Q: How does an antibody grip a mostly helical surface that mixes greasy and aromatic side chains with charged ones? That is the problem posed by this minor tail protein from an unclassified Weaselvirus.

Target: MSNLLDELAALAEEAKKVSEAEEGVAWDLERVGGYHSAYADSFSDTILALTLWQVPVASLVAVYSSPENESKIDQFLDESEDYTISYTDGYKAGIQAVLKVLKEKA

Starting Fv: VH: EVQLQQSGAELVRPGASVKLSCKASGYSIPIFLSHWVKQTPVHGLEWIGAIFILFGYAVYNQKFKGKATLTADISSTTAYMELRSLTSEDSAVYFCISEYLRRGPDYWGQGTTLTVSS VL: DIVMTQSPSSLAVSAGEKVTLSCKSSQSLLSEFDKKNYLAWYQQKPGLSPTLLIYWASTRLSGVPDRFTGSGSGTDFTLTITSVQAEDLAVYYCKQSVQGVTFGGGTKLEIK

This is the structural model for those sequences.
């Protein structure tokens, strides 16, 4: 568990640094970042689910692997005025990167 | 900003089931967690569980497993709680609560009173 | 399971007085990943829903009067009201959210 969380946190931090380099200072939560901030957000959401809510790794693997879940992410982000196609693509790419880490360290 | 509207009061007989709803509006970030809480004079505030709206994954207080089922409809941003096999001990005010996963503030609905009476 | 203990269970004070409410958890509420204490304070006035006052132990929600101050870290937390007003008549709850959710038993504040 701690190796998993450490790796996720390191990858989230690296993605945040790339986002800041590409776009400067990140916008608040009411304004959408780009691809790289979305990538980082997917890691941060996963860390919070694992730590605060103790969601089992196997449950996250199942949900993140599901084609239905990918469609739900698309639908939810597409229906929000706050998110761009670039953000949506970044979030989905981040989920796939998170999924790879979860499978390797589970 | 975020506003939660819960369904109206319910009067039901023991043994029945009921489905309560909580519609969210005014949010600007799609990823949030929806909670349900029971309030009685005897037990105070008790957390029932939460559902990740985007992922459809629910977590439950062990006490309420088997009693409560949480679901959500992403397209209408509505969370649901079904309570089954009702008894007088299920009579309470039920609150829904929404929070953004990456933020600190949360938002409470107005509460739904459930009365289970023979 | 994390147990949340609030004290006192009730108190009555005169308007203008300072009160301090205690909330203790059986386990640390400090998250090592973001260094925040997942402790919140709520006010519930008679007949109404609880409303958030303080989150992350000490962050006041926008619009909450600055006479309400949250402090503490780890397992010991306090809510201080520096000049109690008549409208502060309520039950005050603390809540942890590091492992599921647990509310304290509440402190009933009355104004003499």
């Amino acid at each position: 568990m701690s190796n998993l969380l450490d790796e996720l946190a390191a990858l989230a931090e690296e993605a945040k640094k790339v986002s800041e380099a590409e776009e400067g200072v990140a916008w608040d939560l009411e304004r959408v970042g780009g691809y790289h901030s979305a990538y980082a957000d997917s890691f941060s959401d996963t860390i919070l689910a694992l730590t605060l809510w103790q969601v089992p790794v196997a449950s996250l693997v199942a949900v993140y692997s599901s084609p239905e879940n990918e469609s739900k992410i698309d639908q939810f982000l597409d229906e929000s005025e706050d998110y761009t196609i670039s953000y949506t693509d970044g979030y989905k790419a981040g989920i796939q990167a998170v999924l790879k880490v979860l499978k390797e360290k589970a | 900003e975020v506003q939660l509207q819960q369904s109206g009061a319910e009067l039901v007989r023991p043994g029945a089931s009921v489905k309560l709803s909580c519609k969210a509006s005014g949010y600007s970030i799609p990823i949030f967690l929806s909670h349900w809480v029971k309030q009685t004079p005897v037990h105070g505030l008790e957390w029932i569980g939460a559902i990740f709206i985007l992922f459809g994954y629910a977590v439950y207080n062990q006490k309420f497993k088997g009693k409560a089922t949480l679901t959500a409809d992403i397209s209408s941003t509505t969370a649901y709680m079904e309570l089954r096999s009702l008894t007088s001990e299920d009579s309470a005010v039920y609150f829904c609560i929404s929070e953004y996963l990456r933020r600190g503030p949360d938002y409470w609905g107005q509460g739904t009173t459930l009365t289970v009476s023979s | 399971d994390i147990v949340m203990t609030q004290s006192p269970s009730s108190l009555a004070v005169s308007a203008g007085e300072k009160v301090t409410l205690s909330c203790k958890s059986s386990q640390s509420l400090l998250s090592e990943f973001d260094k925040k204490n997942y402790l919140a304070w709520y006010q519930q006035k008679p007949g109404l829903s609880p409303t958030l006052l303080i989150y992350w132990a000490s962050t006041r929600l926008s619009g909450v009067p600055d006479r309400f101050t949250g402090s503490g870290s780890g397992t010991d937390f306090t809510l201080t009201i520096t000049s109690v007003q008549a409208e502060d008549l309520a039950v005050y709850y603390c809540k942890q959210s590091v492992q599921g959710v647990t509310f304290g038993g509440g402190t009933k504040l009355e104004i003499k």

A: It has to cover nonpolar patches without stranding charges. Structures here are computed, and the verdicts rest on predictions, not measured affinities. Binder residues are marked HC (heavy chain) or LC (light chain), and unmarked residues are the target's. Numbering is sequential along each chain. The template is the best design so far.

Q: In the first trial, does LC L30F lose or gain predicted affinity?

A: Neither. Leucine and phenylalanine both lack steady target contacts at this CDR-L1 position, so the ring apparently has nothing to cover.

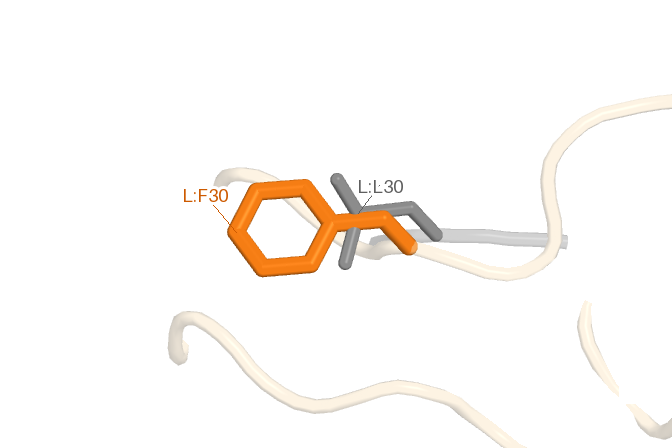
LC L30F, with the old side chain gray and the new orange; target residues, blue in other close-ups, are too distant to draw. In every panel, a dashed line is a polar contact in that particular model; only those that persist from model to model count as bonds in the text.

Q: Does LC F33D compromise predicted binding?

A: Yes, it does. In CDR-L1, the phenylalanine rests against I47. The variant cannot be placed confidently, but a carboxylate is probably a poor partner for that hydrocarbon side chain.

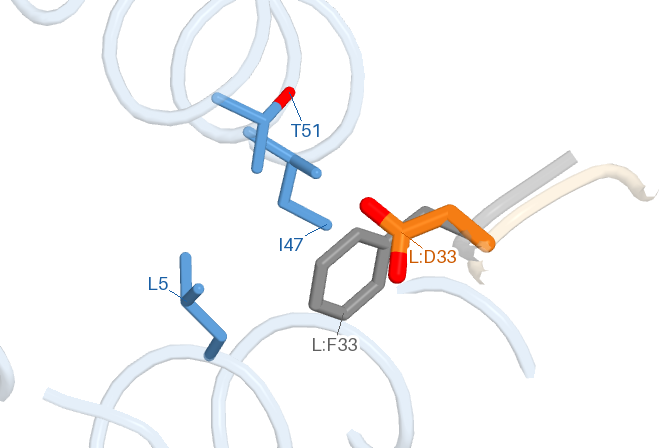
LC F33D laid onto the template's pose, with L5, I47 and T51.

Q: Does HC L54V loosen the modelled hold on the target?

A: No, it is about the same. This CDR-H2 leucine touches I73 and F76, while the shorter valine reaches only F76, and HC S28 settles against D82. The I73 contact seems dispensable.

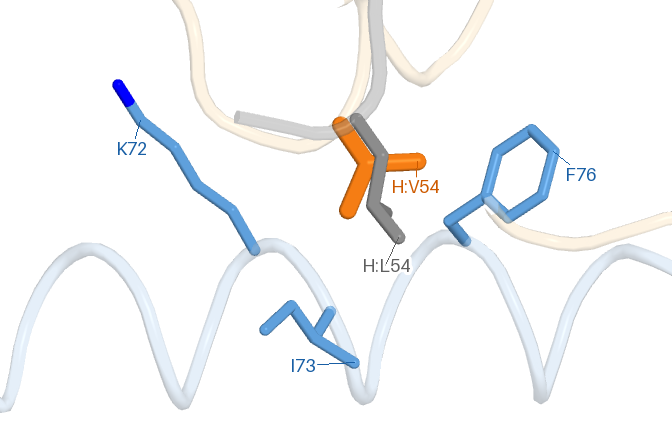
HC L54V with K72, I73 and F76.

Q: Does LC Y38V lose or gain predicted affinity?

A: It loses affinity. The CDR-L1 tyrosine lies against L52, and the variant has no reliable pose. Valine may be too short to replace the ring.

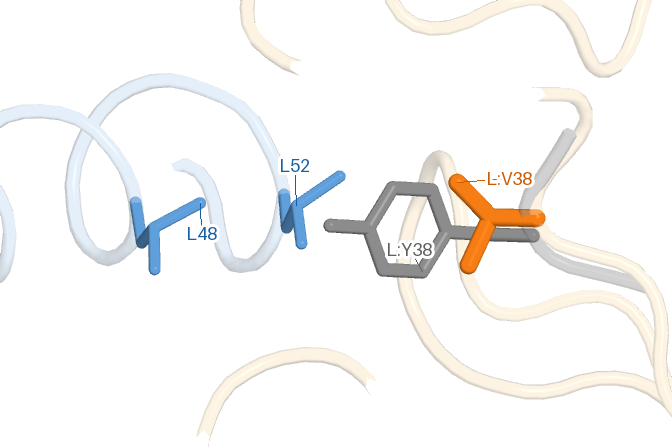
LC Y38V laid onto the template's pose, with L48 and L52.

Q: Does HC L54T compromise predicted binding?

A: No, it roughly matches the template. Threonine gives up I73 and F76 and only grazes N69, while HC P30 leaves Y83. Leucine's nonpolar packing appears to contribute little.

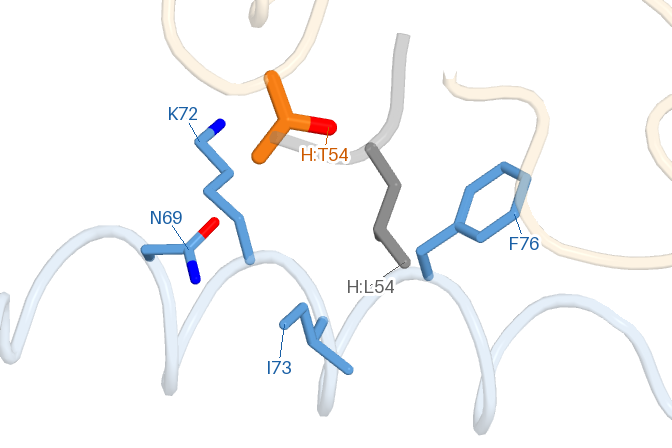
HC L54T with N69, K72, I73 and F76.

Q: Does HC L54D weaken the modelled hold?

A: No, it becomes far firmer, and this is the new template. Aspartate trades I73 and F76 for a salt bridge with K72, and the pose shifts. HC Y27 now lies against K72 and hydrogen-bonds to it, and HC I29 meets Y91. Contacts lapse between HC P30 and Y83, HC F52 and A49, and HC F55 and Y64. Since valine and threonine make little difference, charge pairing is a likelier cause than smaller size.

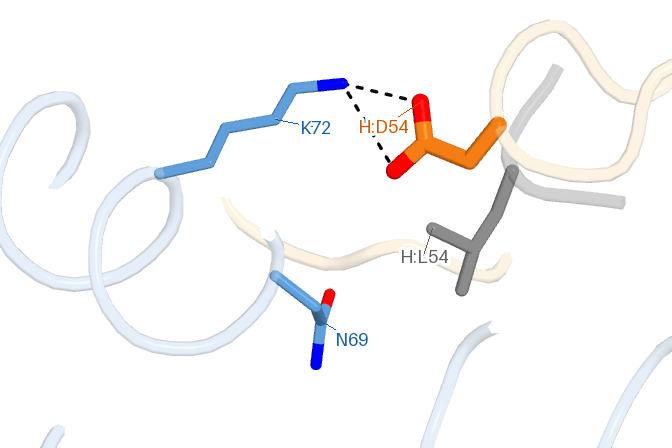
HC L54D with N69 and K72, the old binder laid onto the new pose.

Q: Does HC L33I lose or gain predicted affinity?

A: It loses a great deal. Both isomers touch W53 from CDR-H1, but HC Y27 loses K72, despite new contacts from HC I29 to F76 and HC L101 to D45. Branching nearer the backbone may disturb the loop, though the contacts hardly explain so large a drop.

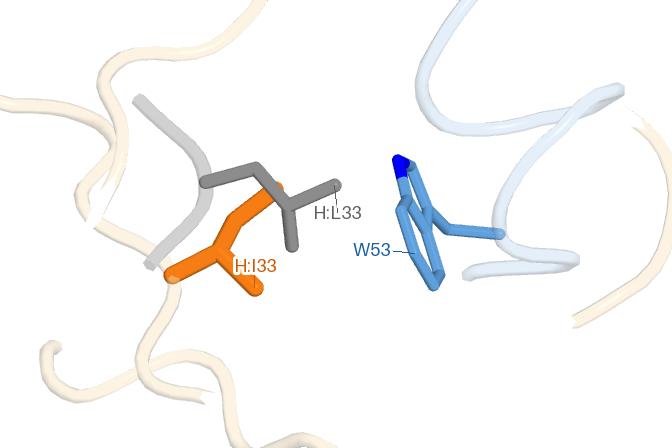
HC L33I with W53.

Q: Does HC R103N compromise predicted binding?

A: Yes. In the template, this CDR-H3 arginine forms salt bridges with D41 and D45 and a hydrogen bond to Y87. Asparagine, short and neutral, makes no lasting contact. HC R102 takes over Y87 and touches D45, but HC Y27 loses K72 and HC I29 loses Y91. The acidic patch seems to favor the extra positive charge.

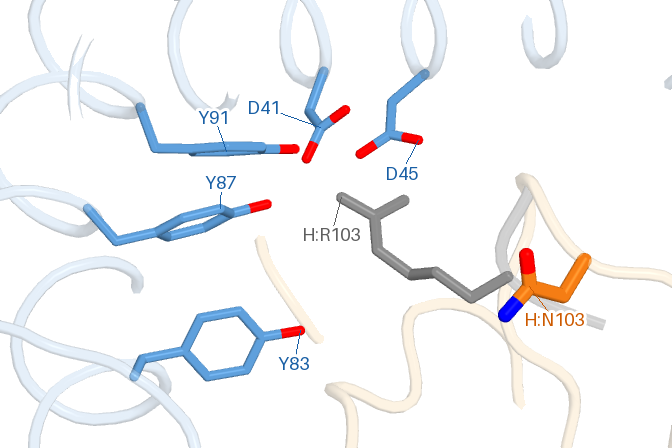
HC R103N with D41, D45, Y83, Y87 and Y91.

Q: Does HC S28T loosen the modelled hold?

A: Yes, the hold is reduced. Either residue touches F76, but again HC Y27 leaves K72 and HC I29 leaves Y91, while HC P30 reaches Y91 and HC R102 meets D45. Threonine's branch may nudge CDR-H1 out of position.

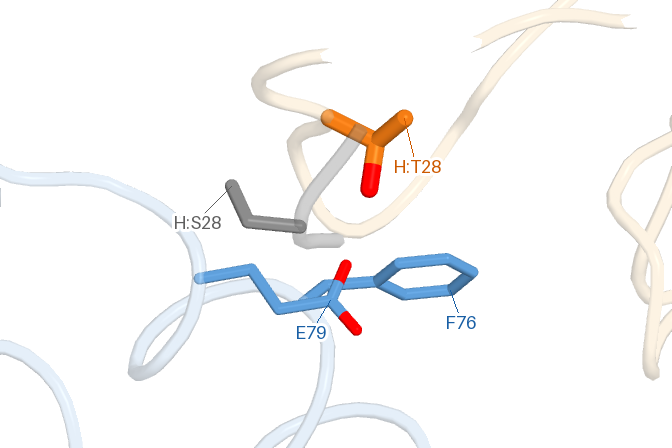
HC S28T with F76 and E79, the old binder laid onto the new pose.

Q: Does HC I29K lose or gain predicted affinity?

A: It loses affinity. The CDR-H1 isoleucine rests on Y91, whereas lysine touches and hydrogen-bonds to Y83. HC Y57 loses Q54 and HC L101 loses W53. New contacts elsewhere, including HC P30 with Y91, apparently fail to compensate.

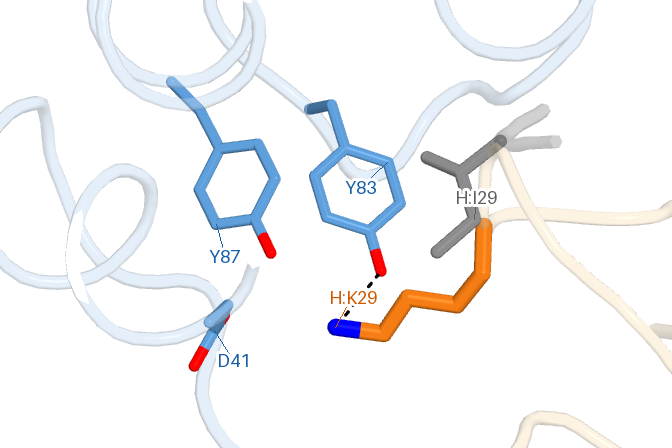
HC I29K with D41, Y83 and Y87, the old binder laid onto the new pose.

Q: Does HC H35L compromise predicted binding?

A: Yes. The CDR-H1 histidine sits against W53, which leucine only brushes. The pose shifts, bringing HC A50 and LC V101 onto W53 but separating HC Y27 from K72 and HC I29 from Y91. A flat ring may seat the tryptophan better.

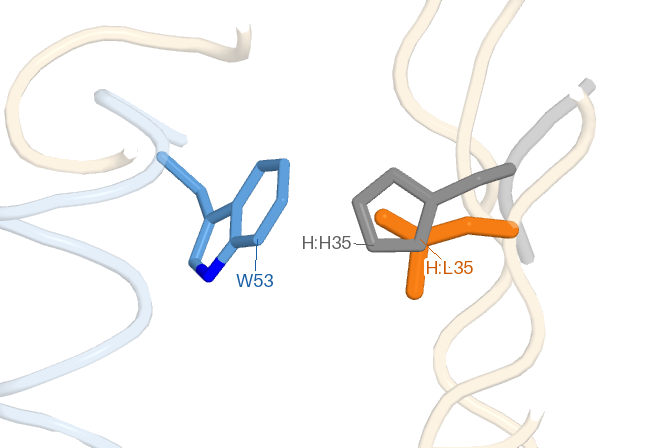
HC H35L with W53.

Q: Does HC L101D weaken the modelled hold?

A: Yes, severely. This CDR-H3 leucine nestles among L48, A49 and W53, and the variant's placement is uncertain. Aspartate would presumably bury a charge in that nonpolar patch, close to the like-charged D45.

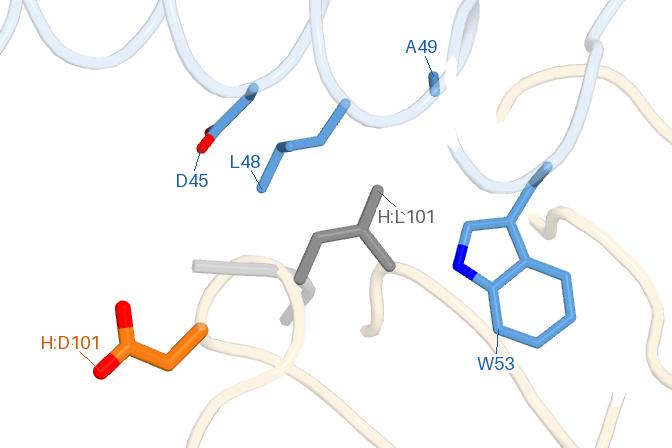
HC L101D laid onto the template's pose, with D45, L48, A49 and W53.

Q: Does HC F55V lose or gain predicted affinity?

A: It gains affinity and becomes the template. The CDR-H2 phenylalanine touches the target's V55, L60 and V63, while valine sits against S59 and V63. HC R102 gains D45, LC F33 exchanges L48 for T51, and HC Y57 no longer rests on Q54. A compact side chain may fit this helix face more comfortably.

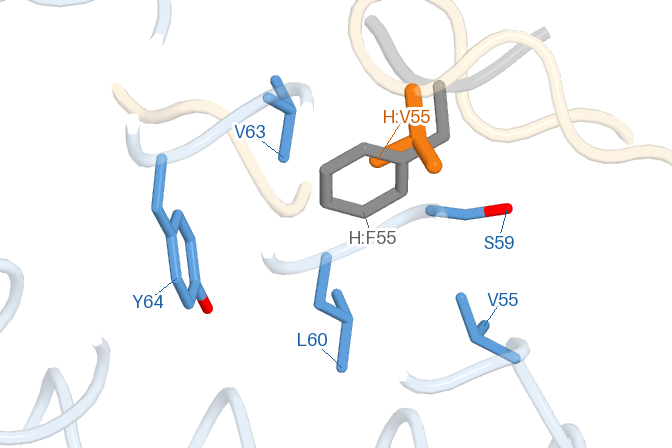
HC F55V with the target's V55, S59, L60, V63 and Y64.

Q: Does LC S31H compromise predicted binding?

A: No, it is an improvement, and it joins the template. The CDR-L1 serine has no steady partner. Histidine hydrogen-bonds to T51 and lies against T51 and L52. Its polar ring plausibly supplies the reach serine lacks, suiting both a hydroxyl and a hydrocarbon neighbor.

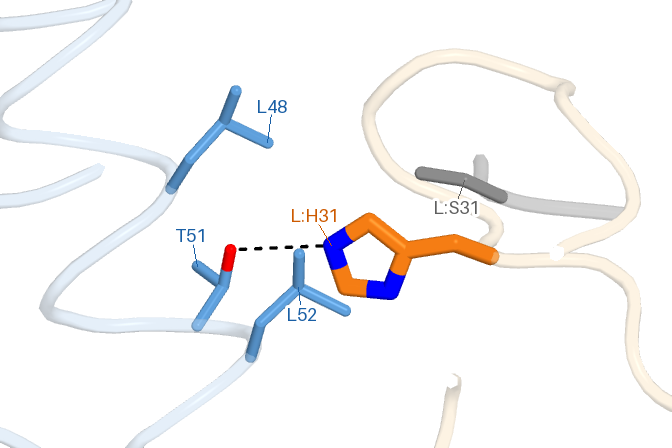
LC S31H with L48, T51 and L52.

Q: Does HC S28P loosen the modelled hold?

A: Yes. Serine now contacts F76 and L77, whereas proline only skims F76, S80 and Y83. HC P30 gains F76, but HC Y27 loses K72 and HC I29 loses Y91. Like threonine, proline restricts the backbone, which may misalign its neighbors.

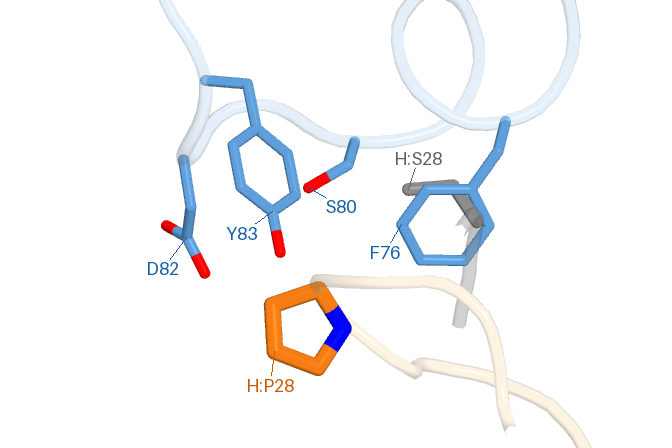
HC S28P with F76, S80, D82 and Y83, the old binder laid onto the new pose.

Q: Does HC S28Y lose or gain predicted affinity?

A: Neither, so serine stays. Tyrosine keeps F76 and exchanges L77 for Y83. Bulk is tolerated, suggesting that the trouble with threonine and proline lies near the backbone.

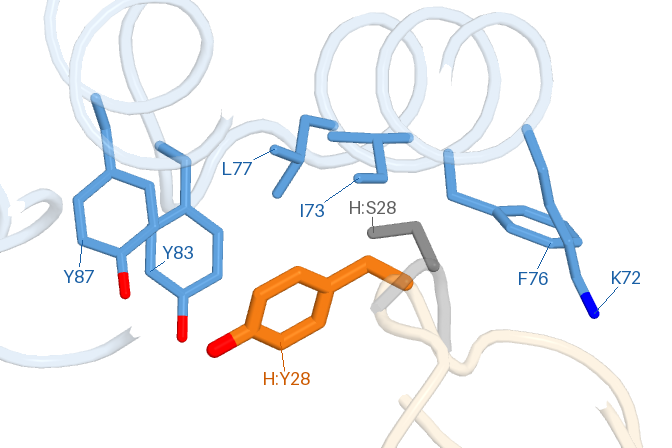
HC S28Y with K72, I73, F76, L77, Y83 and Y87.

Q: Which design is best overall?

A: The one carrying HC L54D + HC F55V + LC S31H. Its predicted binding is far better than that of the starting design, and its interface is modelled with confidence.

Final Fv: VH: EVQLQQSGAELVRPGASVKLSCKASGYSIPIFLSHWVKQTPVHGLEWIGAIFIDVGYAVYNQKFKGKATLTADISSTTAYMELRSLTSEDSAVYFCISEYLRRGPDYWGQGTTLTVSS VL: DIVMTQSPSSLAVSAGEKVTLSCKSSQSLLHEFDKKNYLAWYQQKPGLSPTLLIYWASTRLSGVPDRFTGSGSGTDFTLTITSVQAEDLAVYYCKQSVQGVTFGGGTKLEIK

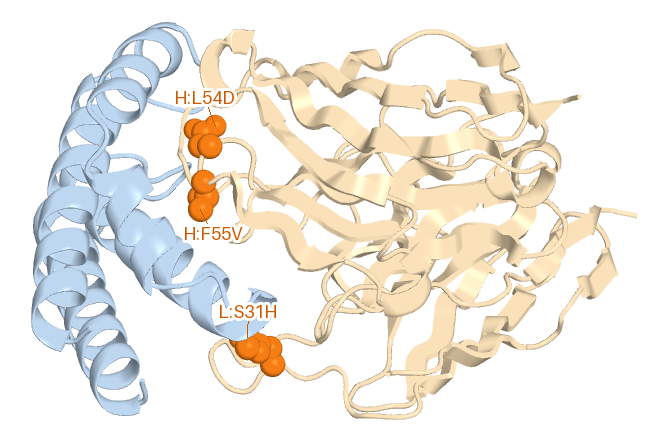
The final complex, with the target pale blue, the binder pale orange and the mutated side chains as orange spheres.

Q: What does this target want from a binder?

A: The predictions favor a nonpolar center with matched charges around it. W53 is enclosed by HC L33, H35, W47, F52, V59 and L101, with leucine preferred at HC 33 and 101 and histidine at HC 35. K72 takes an aspartate at HC 54 and a hydrogen bond from HC Y27. D41 and D45 call for arginine in CDR-H3: in the final model, HC R102 pairs with both while HC R103 hydrogen-bonds to Y83.

They also favor isoleucine at HC 29 against Y91, compact valine at HC 55 against V63, histidine at LC 31 beside T51, and aromatic rings at LC 33 and 38 over I47 and L52. They disfavor charges at the nonpolar contacts, shortening LC Y38, neutralizing HC R103, and CDR-H1 mutations that pull HC Y27 away from K72, such as threonine or proline at HC 28.